# Design review: a nanobody against a DUF2853 family protein

The target was a DUF2853 family protein from Flavobacteriaceae.

Target sequence: MSKLDEKVGQYIEDVTKIVDKPDIDLLRKIAESMGPSIYNSDANTVASSDEEELKRVRKNFLVGKLGMEDSDKLNIAINAVIEKYGKSNRNKHRVVVYYLLTKYFNKEQVFK

Starting nanobody, numbered sequentially: EVQLVESGGGLVQAGGSLRLSCVASGITGPLYFMAWYRQPPGNERDWVATIFGDKTFYADSVKGRFTVSRDNAKNTLYLQMNSLEPEDTATYYCWDFRRRIWGQGTLVTVSS

Every binding outcome here, like every structure, came from a prediction rather than a measurement.

## CDR3 and CDR1

Trial 1 changed the binder's phenylalanine 97 to tyrosine and arginine 98 to aspartate. In predicted binding, the pair was a large improvement over the start, which had no reliable placement on the target, and it became the incumbent. Tyr97 lay against target Ile24 and Asp25, while Asp98 grazed target Arg28. Reversing a positive charge near that arginine may have helped, but neither substitution was tested alone.

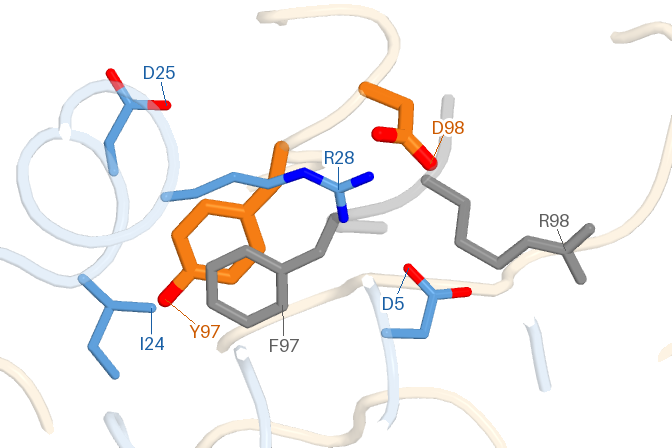
Phenylalanine 97 to tyrosine and arginine 98 to aspartate, with old side chains gray, new ones orange, and target Ile24, Asp25 and Arg28 blue. In every panel, a dashed line is a polar contact in that particular model; the description keeps to bonds found in a majority of the models.

Trial 2 changed tyrosine 32 to arginine, and the predicted consequence for complex formation was a gain, so it was kept. Tyr32 had touched and hydrogen-bonded to target Asp5, whereas Arg32 formed a salt bridge with it. Pairing opposite charges apparently outweighed the new proximity to the target's positive Arg28.

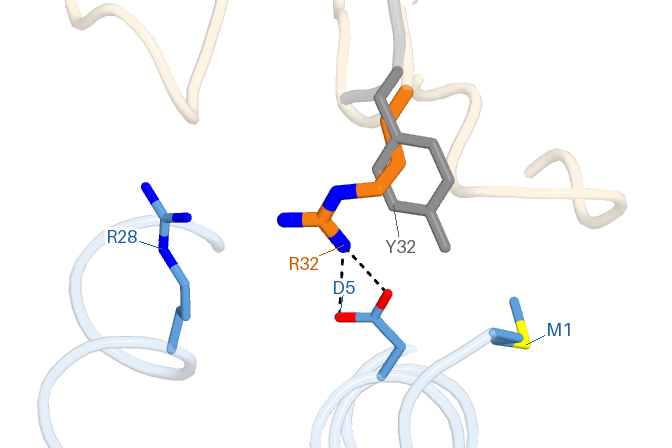
Tyrosine 32 to arginine, near target Met1, Asp5 and Arg28.

## CDR2 and the aromatic contacts

Trial 3 changed threonine 50 to asparagine and phenylalanine 57 to lysine. With these, the binder was predicted to grip far worse than the incumbent. Thr50 had rested on target Ile24, and Phe57 on target Ile12 and Glu13, but the variant could not be placed reliably. More polar side chains probably suited those isoleucines poorly.

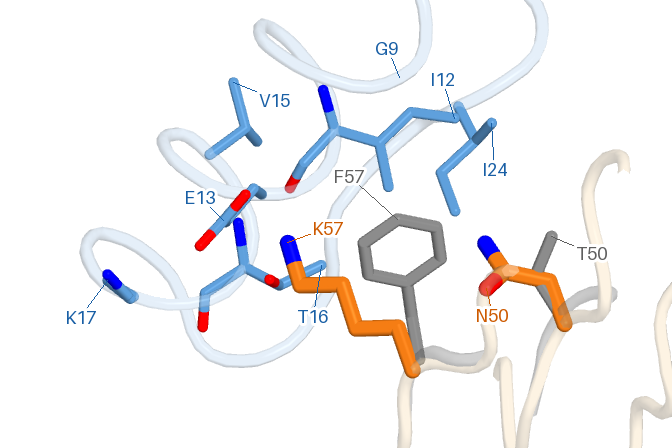
Threonine 50 to asparagine and phenylalanine 57 to lysine, overlaid on the incumbent's pose near target Ile12, Glu13 and Ile24.

Swapped into the incumbent in trial 4, phenylalanine 52 to tyrosine impaired predicted binding. Tyr52 kept the ring's contacts with target Asp5, Val8, Gly9 and Ile12 and added a hydrogen bond to Asp5, while binder Asp54 gained contact with target Met1. These contacts did not explain the loss, although partly burying a hydroxyl can cost more than its hydrogen bond repays.

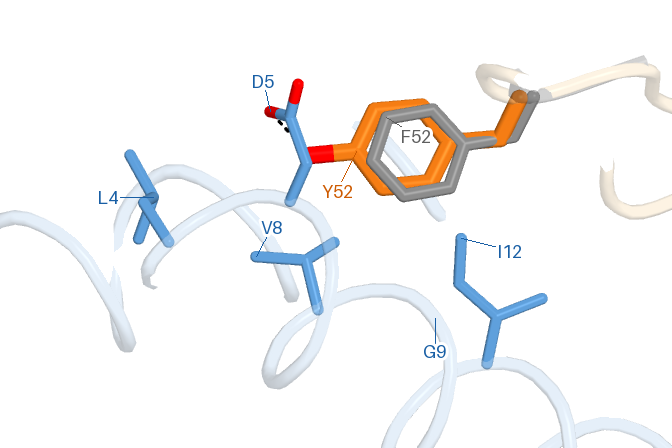
Phenylalanine 52 to tyrosine, beside target Asp5, Val8, Gly9 and Ile12.

The bottom line on trial 5, tyrosine 97 to lysine, was far poorer predicted binding. Tyr97 had contacted target Ile24 and Asp25, with a backbone hydrogen bond to target Arg28, but lysine left no credible complex. A flexible cation was plausibly a poor replacement for a ring so near an arginine.

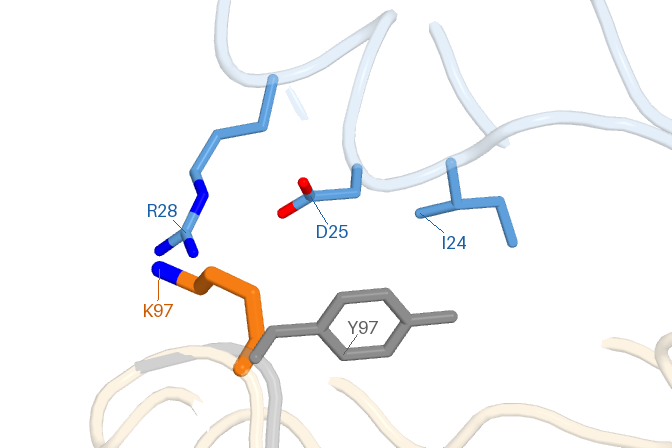
Tyrosine 97 to lysine, overlaid on the incumbent's pose near target Ile24, Asp25 and Arg28.

Trial 6 combined phenylalanine 33 to methionine with phenylalanine 57 to leucine, a large step backward in predicted binding. Phe33 had sat against target Ile12, Ile24 and Arg28, and Phe57 against target Ile12 and Glu13. The placement became uncertain although both replacements were hydrophobic, suggesting that ring shape mattered at one or both sites.

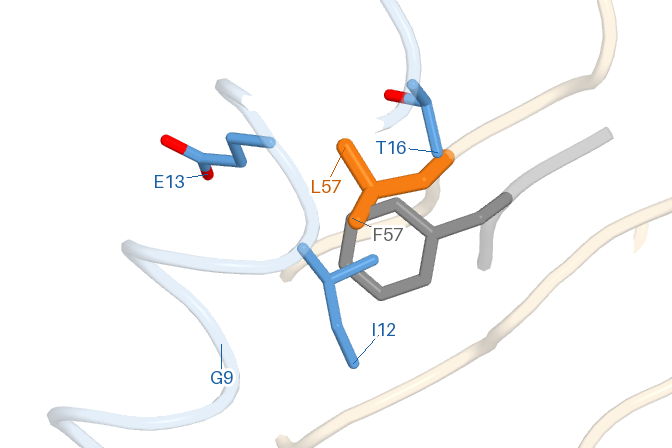
Phenylalanine 57 to leucine, beside target Ile12, Glu13 and Thr16.

Trial 7 changed phenylalanine 33 to isoleucine and glycine 53 to glutamate, and the computed consequence was a large loss, with no dependable pose. Isoleucine removed the ring from the target's two isoleucines, while glutamate added charge where Gly53 had only brushed target Met1. Either could have been responsible.

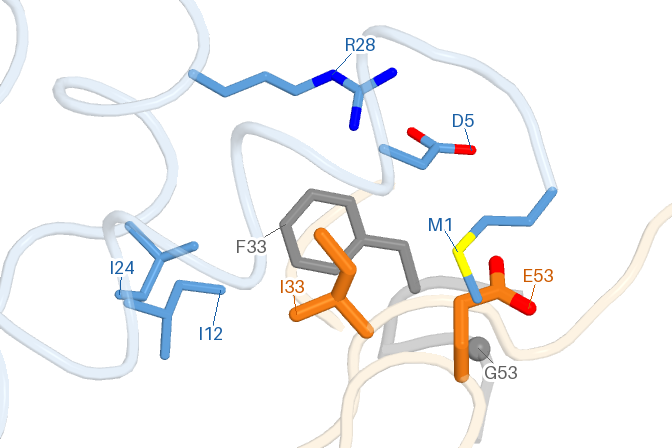
Phenylalanine 33 to isoleucine and glycine 53 to glutamate, near target Met1, Ile12, Ile24 and Arg28.

With glycine 53 to valine and phenylalanine 57 to tryptophan in trial 8, the binder was predicted to grip better, and both were carried forward. Val53 made fuller contact with target Met1. Trp57 still covered target Ile12 and Glu13, but also reached Thr16 and hydrogen-bonded to Glu13, as an indole can and a phenyl ring cannot. Binder Arg32 also no longer sat close to target Arg28. The credit could not be divided between the substitutions.

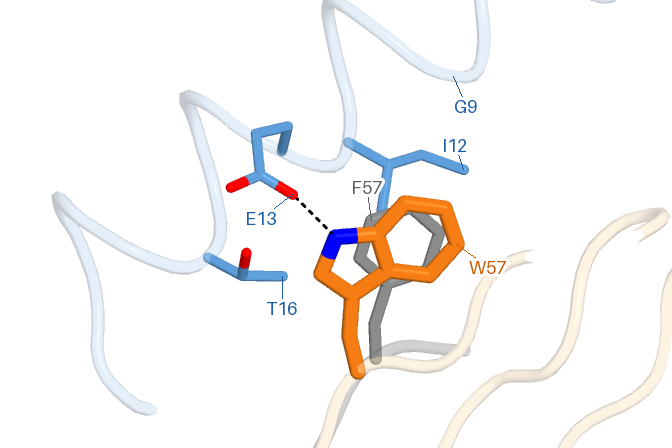
Phenylalanine 57 to tryptophan, beside target Ile12, Glu13 and Thr16.

Introduced in trial 9, tyrosine 97 to arginine severely impaired modelled binding. The tyrosine's contact with target Ile24 and backbone hydrogen bond to target Arg28 gave way to an unresolved interface. Together with the lysine result, this suggested that the site needed the ring, disfavored positive charge, or both.

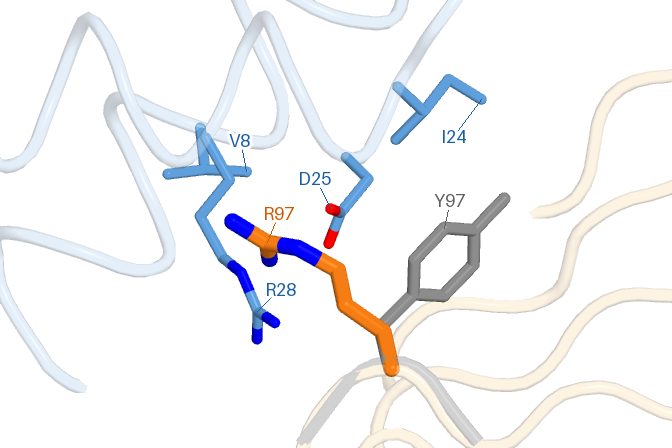
Tyrosine 97 to arginine, overlaid on the incumbent's pose near target Ile24, Asp25 and Arg28.

## Around the target's Asp5 and Val8

Trial 10, arginine 32 to asparagine with phenylalanine 52 to glutamine, came down to poorer predicted binding. Asn32 lost the salt bridge to target Asp5 and found no lasting partner. Gln52 traded the ring's packing along the target helix for contact with Met1 and a hydrogen bond to the Asp5 backbone. Binder Asp98 also came near the like-charged target Asp5, and binder Arg100 lost its salt bridge to target Asp25. The new contacts apparently did not compensate.

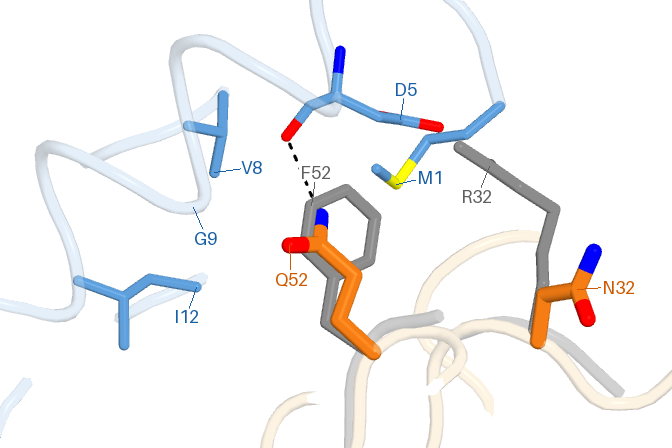
Arginine 32 to asparagine and phenylalanine 52 to glutamine, near target Met1, Asp5 and Val8.

Trial 11 changed threonine 50 to isoleucine and phenylalanine 52 to leucine, an improvement in predicted binding that became the incumbent. Ile50 kept threonine's contact with target Ile24, now with a wholly nonpolar side chain. Leu52 retained target Asp5 and Val8 but gave up Gly9 and Ile12.

Elsewhere, binder Glu44 gained a salt bridge to target Lys21, binder Trp47 exchanged contact with target Ile24 for a hydrogen bond to the target's Asp20 backbone, and binder Asp60 no longer sat near that aspartate. Against this, binder Trp57 lost target Thr16, and binder Arg32 again approached target Arg28. The gain may have reflected this wider resettling.

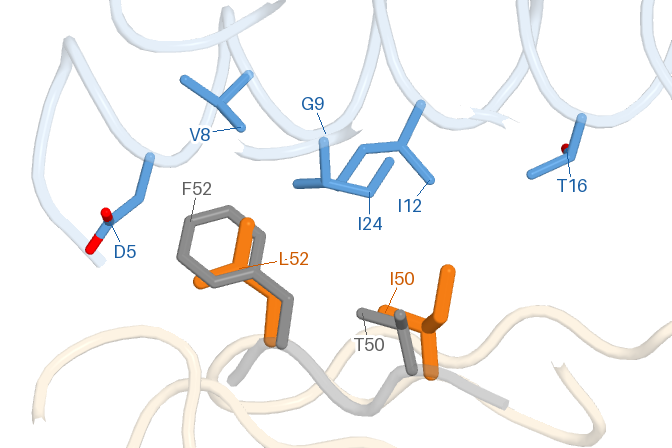
Threonine 50 to isoleucine and phenylalanine 52 to leucine, near target Asp5, Val8, Ile12 and Ile24.

Trial 12 paired phenylalanine 33 to isoleucine with leucine 52 to glutamate, and the predicted effect on complex formation was a large loss. No trustworthy arrangement remained. The pair removed a ring touching target Val8, Ile12, Ile24 and Arg28 and put an acid where leucine had met target Asp5, both plausible penalties.

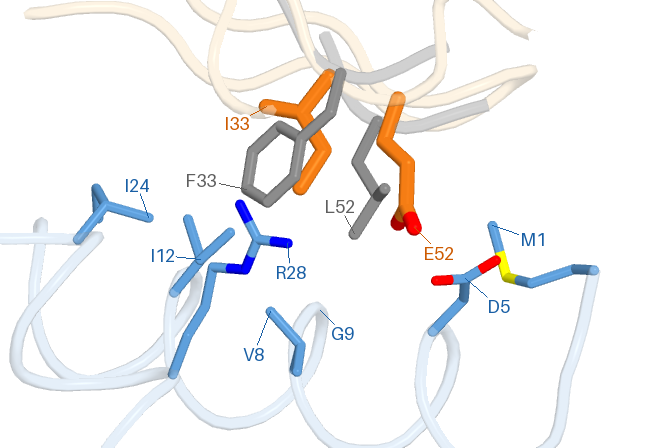
Phenylalanine 33 to isoleucine and leucine 52 to glutamate, overlaid on the incumbent's pose near target Asp5, Val8, Ile12 and Ile24.

## CDR3 beside the target's Asp25

With arginine 100 to asparagine in trial 13, the binder was expected to grip far worse. Arg100 had formed a salt bridge with target Asp25, whereas the shorter, neutral Asn100 made no persistent contact. Binder Ile50 gained contact with target Ile12, evidently without making up the difference.

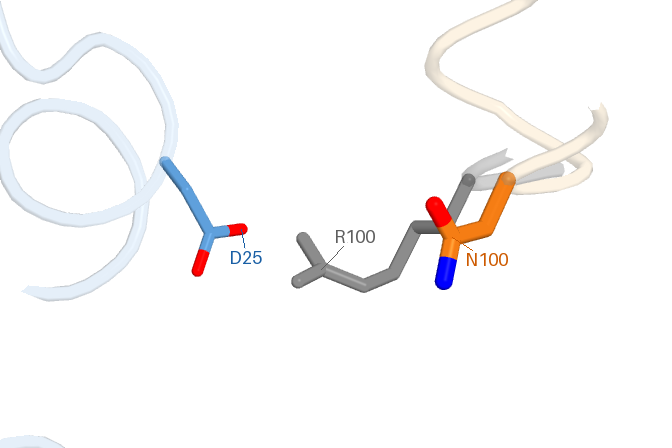
Arginine 100 to asparagine, beside target Asp25.

Swapped in for trial 14, tryptophan 95 to asparagine left predicted binding about the same and was not retained. Trp95 had only skimmed target Asp25, and Asn95 had no stable partner. Yet the salt bridges from binder Glu44 and Arg100 to target Lys21 and Asp25 disappeared, and Arg100 neared target Lys29. Losing the Asp25 bridge therefore seemed insufficient to explain trial 13.

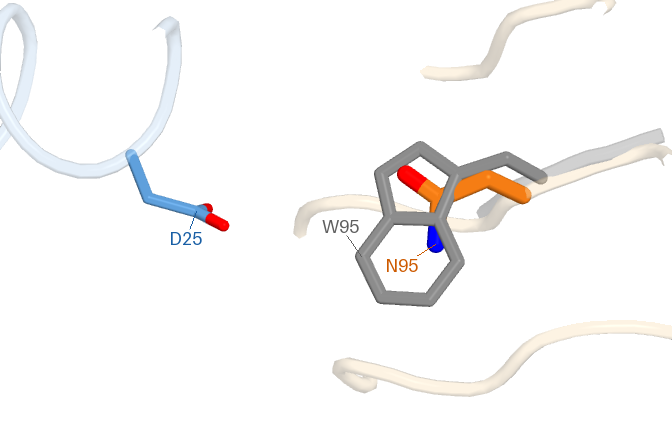
Tryptophan 95 to asparagine, beside target Asp25.

## The patch around the target's Ile12 and Ile24

The verdict on trial 15, phenylalanine 33 to tyrosine with aspartate 54 to phenylalanine, was far poorer predicted binding. Phe33 had occupied the target's nonpolar patch and Asp54 had scarcely reached target Met1, but the variant had no convincing placement. A buried hydroxyl at 33 or added bulk at 54 might have been the cause.

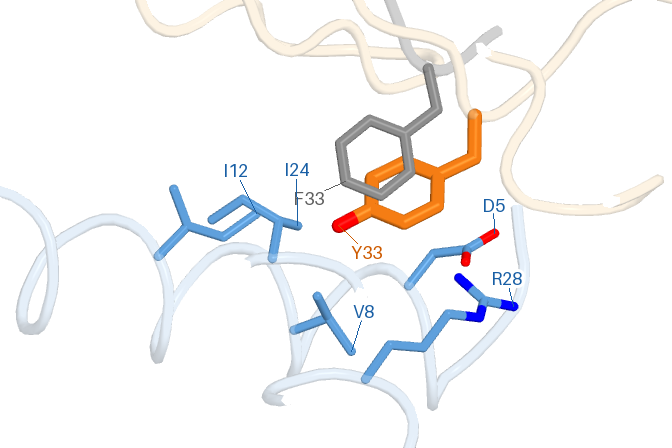
Phenylalanine 33 to tyrosine, among target Val8, Ile12, Ile24 and Arg28.

Trial 16 changed phenylalanine 33 to aspartate and tryptophan 57 to tyrosine, a large step backward in modelled binding that left the pose uncertain. Aspartate probably suited the nonpolar patch badly. However, Trp57's packing against target Gly9, Ile12 and Glu13, and its hydrogen bond to Glu13, were also at stake.

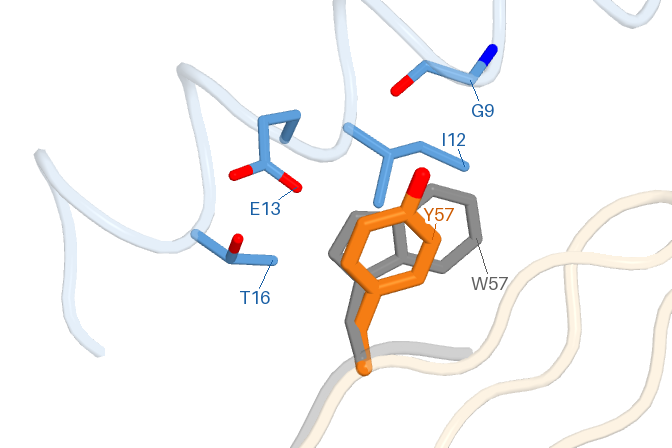
Tryptophan 57 to tyrosine, overlaid on the incumbent's pose near target Gly9, Ile12 and Glu13.

Trial 17 changed isoleucine 50 to tyrosine and leucine 52 to serine, and the predicted consequence was a large loss, without a well-defined complex. Tyrosine may have crowded target Ile24 where isoleucine had fitted, while serine offered little to replace leucine against target Asp5 and Val8.

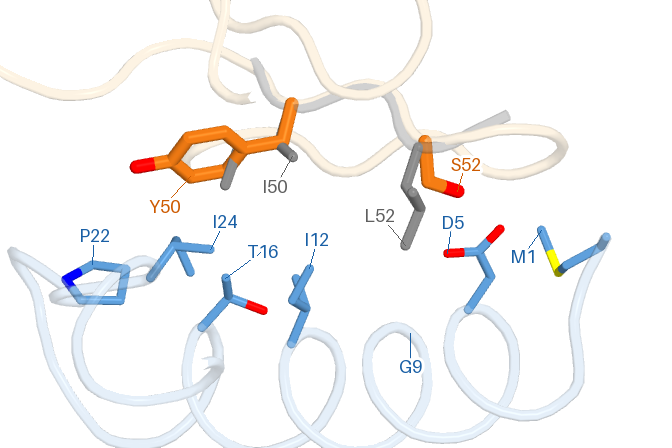
Isoleucine 50 to tyrosine and leucine 52 to serine, overlaid on the incumbent's pose near target Asp5, Ile12 and Ile24.

## The whole interface

The best design came from trial 11 and was predicted to bind far better than the start. Its substituted residues were Arg32, Ile50, Leu52, Val53, Trp57, Tyr97 and Asp98.

Final sequence: EVQLVESGGGLVQAGGSLRLSCVASGITGPLRFMAWYRQPPGNERDWVAIILVDKTWYADSVKGRFTVSRDNAKNTLYLQMNSLEPEDTATYYCWDYDRRIWGQGTLVTVSS

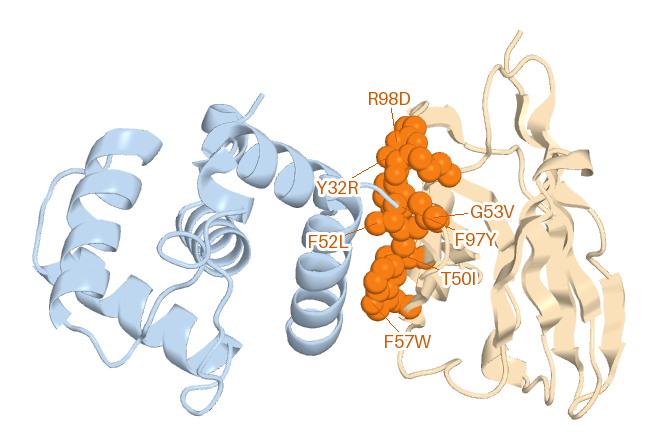
The final complex, with the target pale blue, the binder pale orange and side chains that differ from the start as orange spheres.

The predictions favored nonpolar cover for target Val8, Ile12 and Ile24, supplied by the binder's aromatic Phe33, Trp57 and Tyr97 and aliphatic Ile50 and Leu52. At the edges, binder Val53 met target Met1, and framework Trp47 met target Thr16 and Pro22. They also favored complementary charges around this core, pairing binder Arg32, Glu44, Asp98 and Arg100 with target Asp5, Lys21, Arg28 and Asp25, respectively. Of those charged binder residues, only the two arginines were supported by single substitutions.

The clearest things to avoid in the binder were a positive side chain at 97, asparagine at 100 and tyrosine at 52. Every replacement of Phe33 also fared far worse, though always alongside another substitution. With the same caveat, the predictions disfavored asparagine or tyrosine at 50, polar or acidic side chains at 52, and lysine, leucine or tyrosine at 57.